# Refining a minibinder against a WYL domain-containing protein

Target sequence: MDKQDFQEHTRYVVTRRDESGKLRPDTIYVYRMYDDFMIVRRTNSDGRLLKLGYEDVVKIVKTVPVAKEDRFYIPDAVLEEKTWKDRTVMERYSSSPHMGK

Starting binder: SFERELLKKIVAYYEKKLAEMKENLANADKISKKEKRFLKRFWRVNLEVFKQFVRDWADSEFKEDVERLKKVYEEAVKVYKEFLKTQ

Here is the predicted structure of the unmutated complex.
């Protein structure tokens, strides 16, 4: 999919491609959007932050807008583009099950 | 180094939020029901993310910053649990 298909502070039920190329369901909350990727939190059991390329999302199954008072806040420094675009930093601390590539 | 500066920013952020939460706990009778709900949601999410940072940075060469991160996390868990008792 493309950047224009997503909005910040919105929950999505998606079909995404995992690191092995298999399609899997996931539920994500979008914190920050950049040109080629977004920073999301998986809102299912593990709650982890990850870097997710728009091209790795195959389908949006459901869109759930989040009211301003229900938004989730995390440290802004973690959401900066350079924190995720510099592979040497975030690769050491792996934030993505599909290798964060 | 960028990694060390990122660690310091994360620690500083949570130290500030923890100090604010301790103040809110001391004044729990003076904050609105809406604000209490927001604080519960904030810490429920952030304790998950914070735990991720503690685990993922456990092997960092910046041992002093990582130890500080762990201490703030442990105190935040204690303060959050105390806050839940006032609900």
């Amino acid at each position: 999919m493309d950047k224009q298909d997503f909005q910040e502070h919105t929950r999505y039920v998606v079909t995404r491609r995992d690191e092995s190329g298999k399609l899997r369901p996931d539920t994500i909350y979008v914190y920050r959007m950049y040109d080629d990727f977004m920073i999301v939190r998986r809102t299912n059991s593990d709650g982890r932050l990850l870097k997710l390329g728009y091209e790795d999302v195959v389908k949006i199954v459901k869109t759930v807008p989040v009211a301003k008072e229900d938004r989730f806040y995390i440290p802004d420094a973690v959401l900066e583009e350079k924190t995720w675009k510099d592979r040497t930093v975030m690769e050491r601390y792996s934030s993505s099950p599909h290798m964060g590539k | 180094s960028f990694e060390r500066e990122l660690l310091k920013k994360i620690v500083a952020y949570y130290e500030k939020k923890l100090a604010e939460m301790k103040e809110n706990l001391a004044n729990a009778d003076k904050i609105s029901k809406k604000e209490k709900r927001f604080l519960k949601r904030f810490w429920r999410v952030n304790l998950e993310v914070f735990k991720q940072f503690v685990r993922d940075w456990a092997d960092s060469e910046f041992k002093e910053d990582v130890e500080r991160l762990k201490k703030v996390y442990e105190e935040a868990v204690k303060v959050y649990k105390e806050f839940l008792k006032t609900q």

Nothing here is measured in a lab: all structures and effects on binding are computed predictions.

## 1. Lys9 and Arg44

Does changing the binder's Lys9 to Phe and Arg44 to Met make it less effective? Lys9 rests against the target's Ala77, while Arg44 only grazes the target's Phe72.

Yes, it is predicted to be less effective, so the starting design remains the parent, the design on which the next variant is built. Both new residues keep the old contacts. Elsewhere, binder Arg37 gains a salt bridge to target Asp70, but binder Phe53 leaves target Leu49. The lost packing may outweigh the gains, though neither replacement can be singled out.

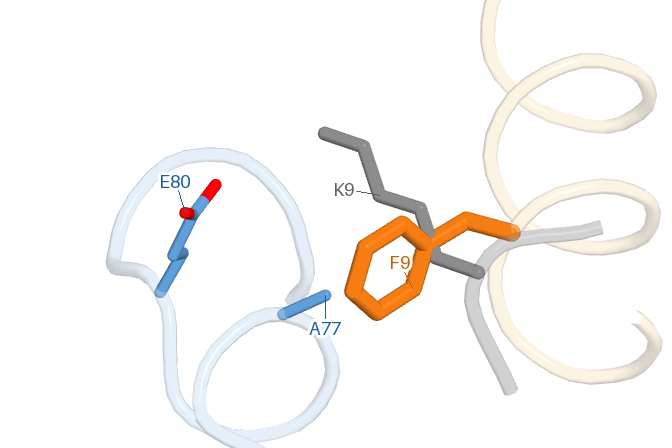
Binder Lys9 to Phe, with the old side chain in gray, the new one in orange, and target Ala77 and Glu80 in blue. Throughout, dashed lines are the polar contacts of just the one model drawn; a bond that most other predictions lack is treated as absent in the text.

## 2. Glu3 and Phe53

Do Glu3 to Gly and Phe53 to Tyr improve or worsen binding? The binder's Glu3 has no steady partner, while its Phe53 lies against target Leu49 and Val78.

They worsen predicted binding, and the parent stays. Gly3 brushes target Val89, and Tyr53 keeps Val78 but trades Leu49 for target Tyr93. The salt bridge from binder Glu48 to target Arg41 disappears. Glycine may loosen the first helix, or the added hydroxyl may sit poorly among hydrophobic neighbors.

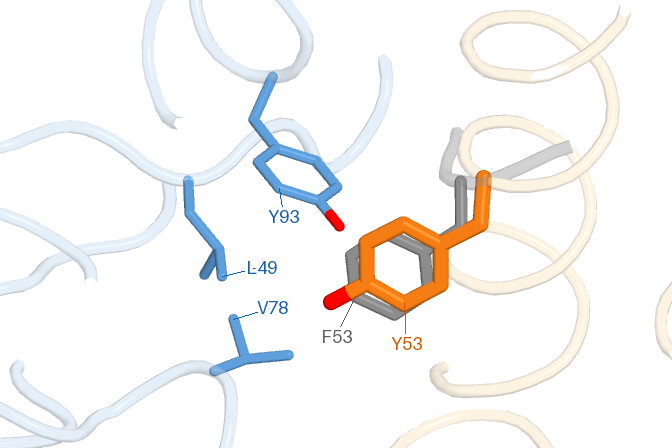
Binder Phe53 to Tyr, with target Leu49, Val78 and Tyr93.

## 3. Trp57 and Ser60

Do Trp57 to Thr and Ser60 to Val improve the fit to the target? Trp57 sits in the binder's second helix and Ser60 in the following loop, neither in steady contact with the target.

No, modelled binding worsens, and both are dropped. Thr57 just reaches target Val89, Val60 finds no partner, and binder Phe53 loses target Leu49. These small contact changes leave the cause unclear.

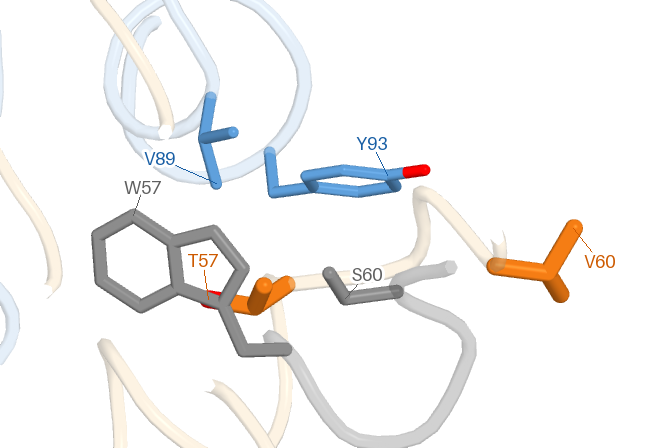
Binder Trp57 to Thr and Ser60 to Val, with target Val89 and Tyr93.

## 4. Glu3 and Leu6

Would you regret ordering the variant with Glu3 to Asn and Leu6 to Tyr? In the binder's first helix, Glu3 makes no lasting contact, while Leu6 nestles against target Ala77 and Thr83.

Probably: predicted binding gets far worse, and the parent is kept. The variant cannot be placed reliably on the target, so its contacts are unknown. A tyrosine ring may be too bulky for the leucine's space, although Asn3 could contribute.

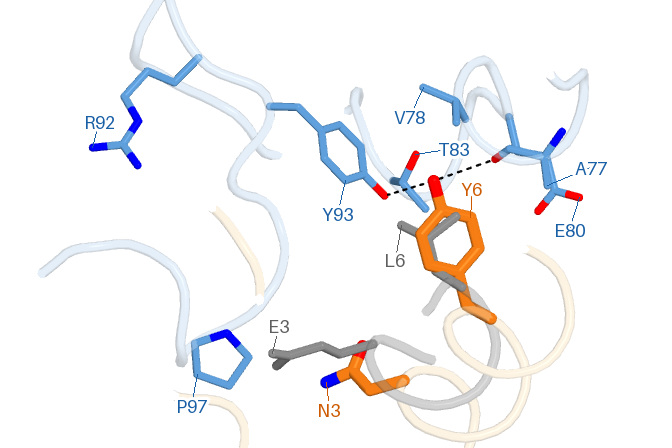
Binder Leu6 to Tyr and Glu3 to Asn, with target residues including Ala77, Val78 and Thr83.

## 5. Tyr13 and Asp56

Is binding diminished by Tyr13 to Ile and Asp56 to Tyr? Binder Tyr13 covers target Ile74 and Pro75, and binder Asp56 forms a salt bridge with target Arg48 while touching target Tyr93.

Yes, expected binding is greatly diminished, so neither is kept. No dependable binding arrangement emerges. The variant gives up both an aromatic contact and a charge pair, and either loss could be responsible.

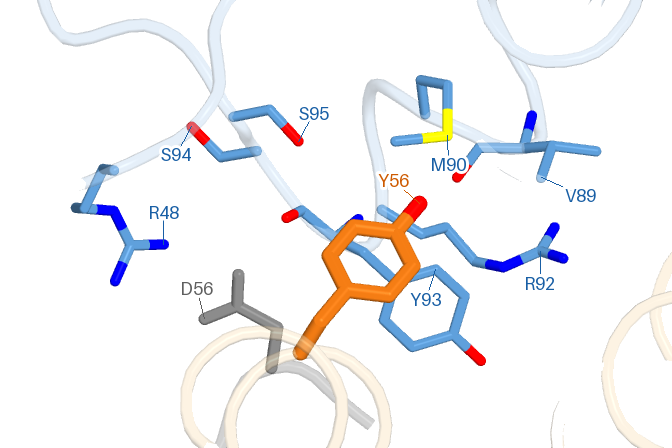
Binder Asp56 to Tyr, overlaid on the parent's pose, with target residues including Arg48, Arg92 and Tyr93.

## 6. Leu6 and Asn46

Do Leu6 to Glu and Asn46 to Tyr render the binder less effective? Its Leu6 touches target Ala77 and Thr83, and its Asn46 hydrogen-bonds to the backbone of target Tyr73.

Yes, far less effective in the prediction, and the parent stands. The variant's position on the target is uncertain. Glutamate plausibly puts a charge where a hydrophobic group belongs, while tyrosine is probably too long to reproduce asparagine's hydrogen bond.

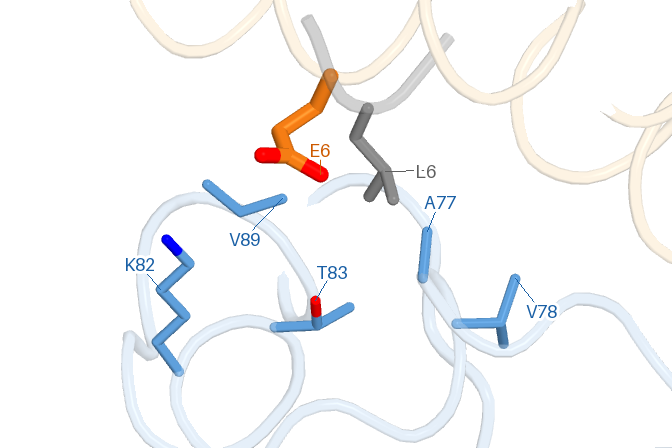
Binder Leu6 to Glu, overlaid on the parent's pose, with target residues including Ala77, Lys82 and Thr83.

## 7. Leu6

Does Leu6 to Met alone improve or worsen binding? This replacement keeps a hydrophobic binder residue where leucine meets target Ala77 and Thr83.

It worsens computed binding, so leucine stays. Met6 holds Thr83 but loses Ala77. Farther away, binder Phe53 parts from target Leu49 and binder Asp56 from target Tyr93. Hydrophobicity alone seems insufficient here, and leucine's branched shape probably matters.

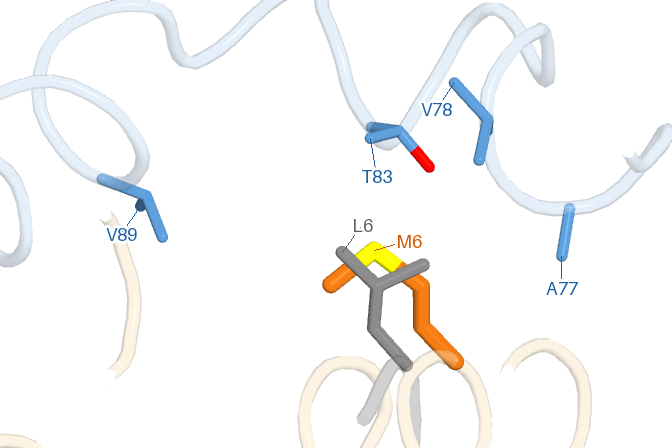
Binder Leu6 to Met, with target Ala77, Val78, Thr83 and Val89.

## 8. Leu6 and Tyr14

Do Leu6 to Thr and Tyr14 to Met make the surfaces more complementary? Binder Leu6 leans on target Ala77 and Thr83, and binder Tyr14 on target Pro75.

No, predicted binding falls sharply, and the variant is set aside without a trustworthy bound structure. Threonine is shorter, more polar and less comfortable in a helix than leucine, and methionine offers no flat ring to lay against proline. Either could hurt.

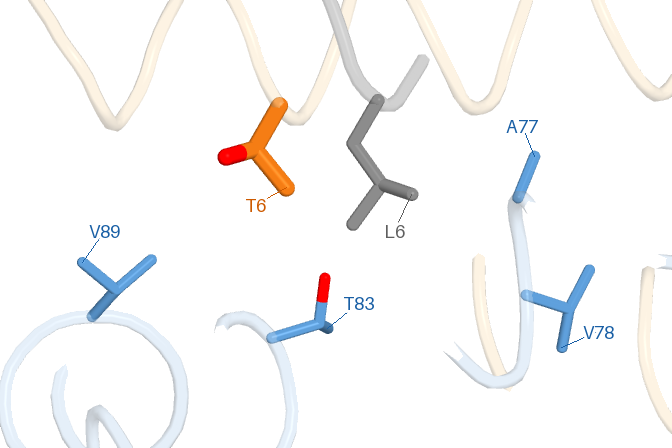
Binder Leu6 to Thr, with target Ala77, Val78, Thr83 and Val89.

## 9. Tyr14 and Val49

Is Tyr14 to Met with Val49 to Tyr an order you would regret? The binder's Tyr14 contacts target Pro75, and its Val49 contacts target Leu49.

Probably, since binding is expected to be much worse, and the parent carries on. Again there is no reliable placement. Tyr14 to Met appears in both this variant and the previous one, which casts suspicion on it, but a large ring at binder position 49 could also crowd the interface.

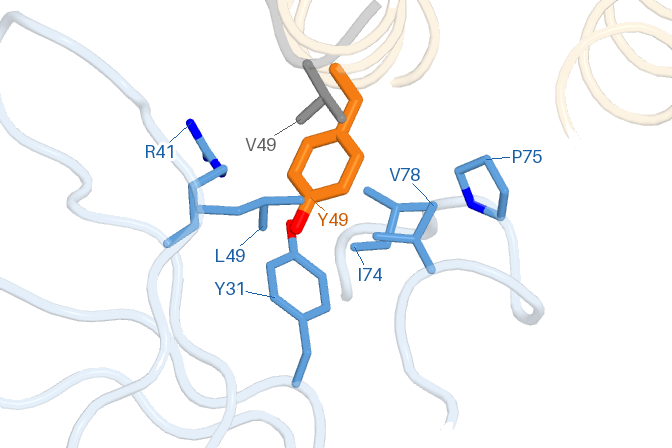
Binder Val49 to Tyr, overlaid on the parent's pose, with target residues including Tyr31, Leu49 and Ile74.

## 10. Val45

Is binding diminished in the Val45 to Leu variant? Val45, in the binder's second helix, sits against target Arg41 and Phe72.

Yes, predicted binding is diminished, and valine is retained. Leu45 touches the same two residues, so the contacts do not explain the decline.

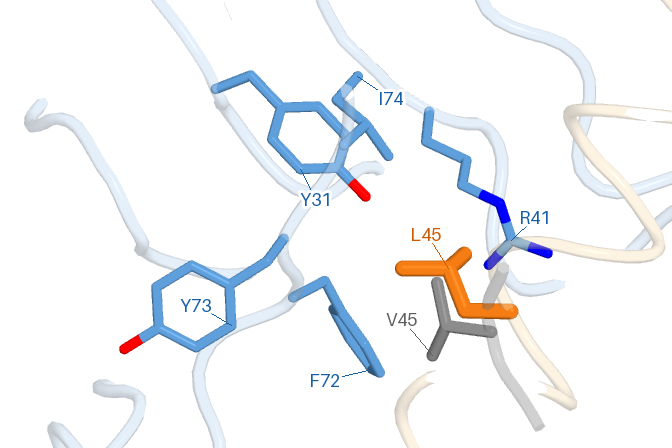
Binder Val45 to Leu, with target residues including Arg41 and Phe72.

## 11. Ser60

Does Ser60 to Val on its own make the binder less effective? This loop serine has no regular contact with the target.

Yes, it is modelled as less effective, and serine stays. Val60 makes no steady contact either, so the interface offers no explanation. Perhaps the binder's loop prefers a small polar residue.

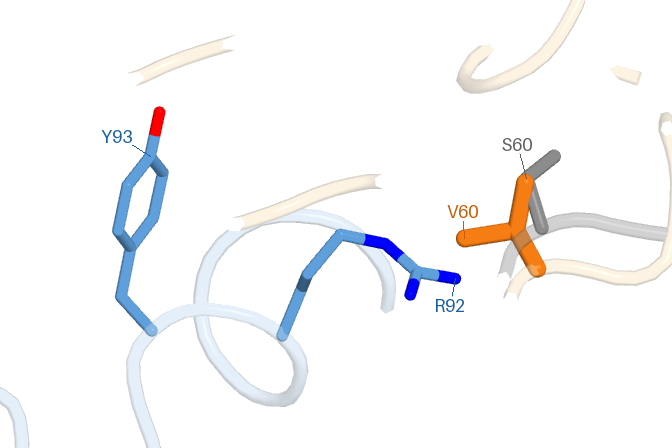
Binder Ser60 to Val, with target Arg92 and Tyr93.

## 12. Gln52 and Trp57

Do Gln52 to Tyr and Trp57 to Tyr help or harm binding? Binder Gln52 touches target Arg48 and hydrogen-bonds to the backbone of target Leu49, while binder Trp57 has no consistent partner.

They improve predicted binding, and this variant becomes the parent. The binder shifts on the target. Tyr52 lies along target Ser95, Ser96 and Pro97, bonding to the Ser96 backbone. Tyr57 meets target Arg92 and Tyr93 and hydrogen-bonds to the latter. Binder Glu3 gains a salt bridge to target Arg87, while some contacts go, including binder Phe38 with target Tyr73. Tyrosine's combination of ring and hydroxyl probably suits this partly polar surface, but the credit belongs to the pair.

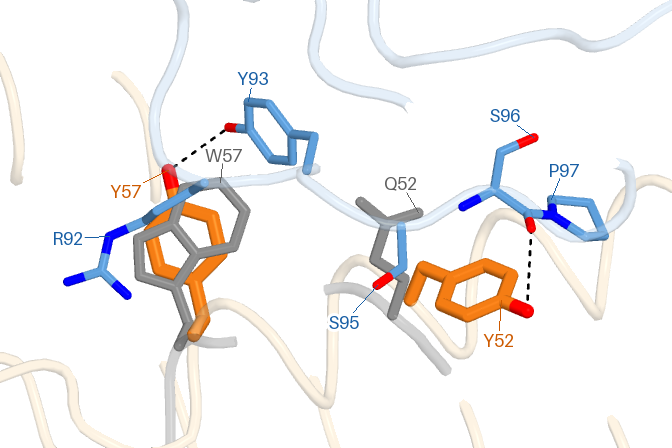
Binder Gln52 to Tyr and Trp57 to Tyr, with the old binder overlaid on the new pose and target Arg92, Tyr93, Ser95, Ser96 and Pro97.

## 13. Leu6

Does Leu6 to Pro improve complementarity? In the new parent, the binder's Leu6 packs against target Ala77 and Val78.

No, computed binding is far worse, and leucine remains. Pro6 only skims target Ala77 and Tyr93, and binder Asp56 loses a hydrogen bond to the backbone of target Ser94. Proline lacks both leucine's reach and a backbone NH, so it probably weakens the packing and distorts the helix.

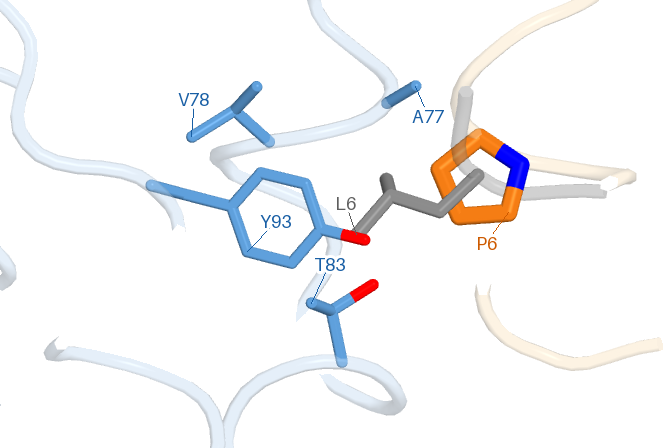
Binder Leu6 to Pro, with target Ala77, Val78, Thr83 and Tyr93.

## 14. Tyr14

Would you regret ordering Tyr14 to Arg? The binder's tyrosine rests on target Pro75.

Probably: predicted binding drops steeply, so the replacement is discarded. Arg14 makes only glancing contact with target Tyr73 and Pro75, and binder Tyr57 loses its hydrogen bond to target Tyr93. This single replacement suggests that a ring against Pro75 matters, consistent with both variants carrying methionine here.

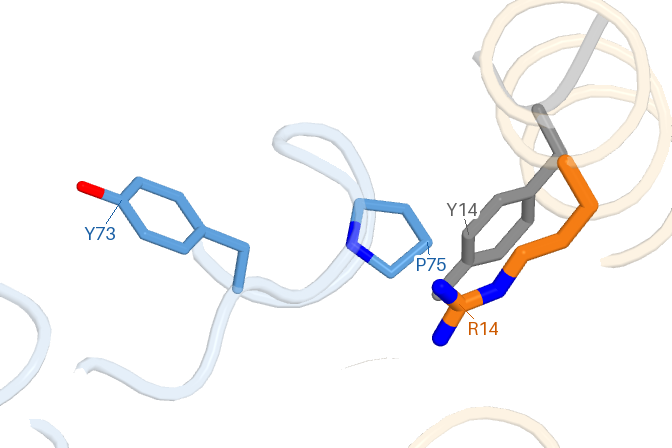
Binder Tyr14 to Arg, with target Tyr73 and Pro75.

## 15. Glu3 and Arg41

Is binding diminished by changing the binder's Glu3 to Tyr and Arg41 to Tyr? Glu3 forms a salt bridge with target Arg87, and Arg41 forms another with target Asp70 while touching target Glu69.

Yes, modelled binding is greatly diminished, and the parent is unchanged. The binder moves, with Tyr3 against target Arg92 and Tyr41 touching and hydrogen-bonding to Asp70. These neutral contacts apparently cannot make up for the lost charge pairs.

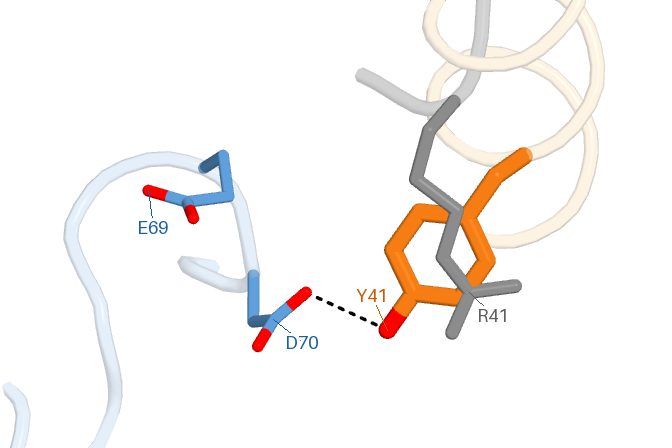
Binder Arg41 to Tyr, with target Glu69 and Asp70.

## 16. Ile10 and Tyr52

Do Ile10 to Tyr and Tyr52 to Asn leave the binder less effective? Its Ile10 sits among target Pro75, Val78 and Tyr93, and its Tyr52 runs along target Ser95 through Pro97.

Yes, it is predicted to be much less effective, and neither replacement survives. No convincing complex forms in the model. Tyr10 may overfill a snug hydrophobic site, and Asn52 may be too short to reach the target's loop.

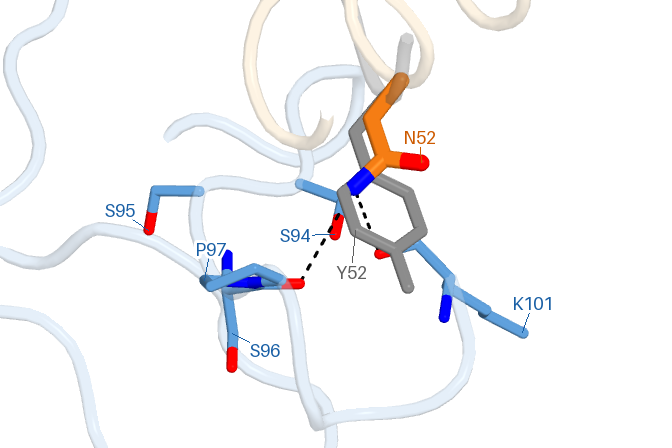
Binder Tyr52 to Asn, with target residues including Ser95, Ser96 and Pro97.

## 17. Phe42

Does Phe42 to Arg improve or worsen binding? Phe42, in the binder's second helix, lies against target Tyr73.

It improves predicted binding and joins Tyr52 and Tyr57 in the parent. Arg42 still contacts Tyr73. Binder Phe2 picks up target Asp86 and Val89, binder Glu3 switches its salt bridge from target Arg87 to Arg92, and binder Lys9 no longer sits near the like-charged target Lys82. Arginine may preserve the packing while adding positive charge near the target's acidic Glu69 and Asp70, although it forms no salt bridge with them.

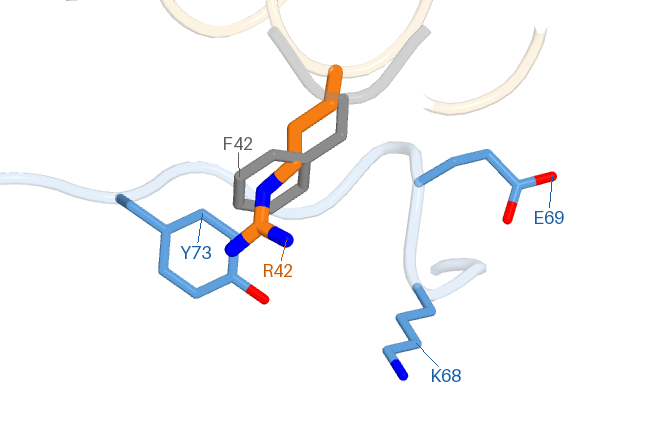
Binder Phe42 to Arg, with target Lys68, Glu69 and Tyr73.

## 18. Phe38 and Val49

Do Phe38 to Tyr and Val49 to Pro improve the fit at the interface? In this parent, binder Phe38 touches target Glu69 and binder Val49 touches target Phe72.

Yes, computed binding improves, and both are kept. Tyr38 stays on Glu69, while Pro49 reaches target Ile74 as well as Phe72. Binder Arg42 gains hydrogen bonds to the backbones of target Glu69 and Arg71. Proline usually disrupts helices, but here its compact ring, or a small bend, may bring the surfaces closer. Its contribution cannot be separated from that of Tyr38.

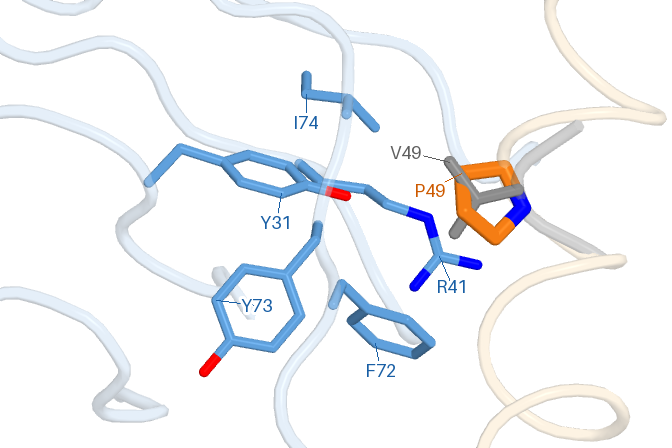
Binder Val49 to Pro, with target residues including Phe72 and Ile74.

## What this target wants

That last variant is the best overall, with a confidently modelled interface and far better predicted binding than the start. It carries Phe38 to Tyr, Phe42 to Arg, Val49 to Pro, Gln52 to Tyr and Trp57 to Tyr.

Final binder: SFERELLKKIVAYYEKKLAEMKENLANADKISKKEKRYLKRRWRVNLEPFKYFVRDYADSEFKEDVERLKKVYEEAVKVYKEFLKTQ

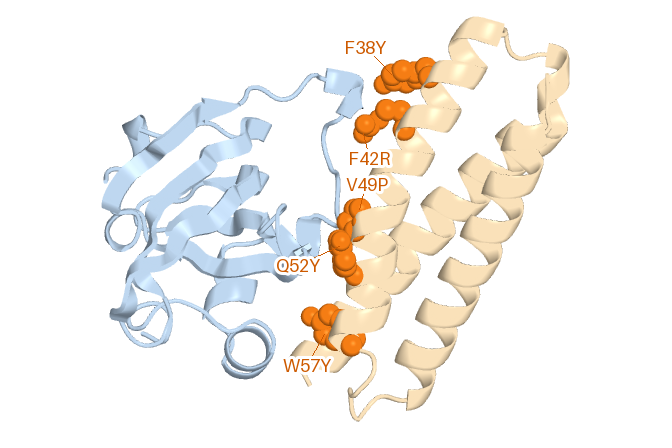
The final complex, with the target pale blue, the binder pale orange and the replaced side chains as orange spheres.

On the binder's first helix, the predictions favor closely fitted hydrophobic residues: Leu6 and Ile10 around target Val78, and the rings of Tyr13 and Tyr14 on target Pro75. Single replacements make the case strongest for Leu6 and Tyr14.

On the second helix, they favor arginines at 41 and 42 beside target Glu69 and Asp70, Asn46 bonding to the target's backbone, and compact residues at 45 and 49 against target Phe72. Tyrosines at 52 and 57 are favored as a pair, with Tyr52 ending up against target Arg41 and Gly47, and Tyr57 against target Arg92 and Tyr93.

The predictions argue against reshaping the binder's Leu6, removing its Tyr14 ring, enlarging Val45 or putting valine at 60. Paired replacements also suggest avoiding bulky rings at binder positions 10 and 49, and keeping the salt bridges made by the binder's Glu3 and Arg41.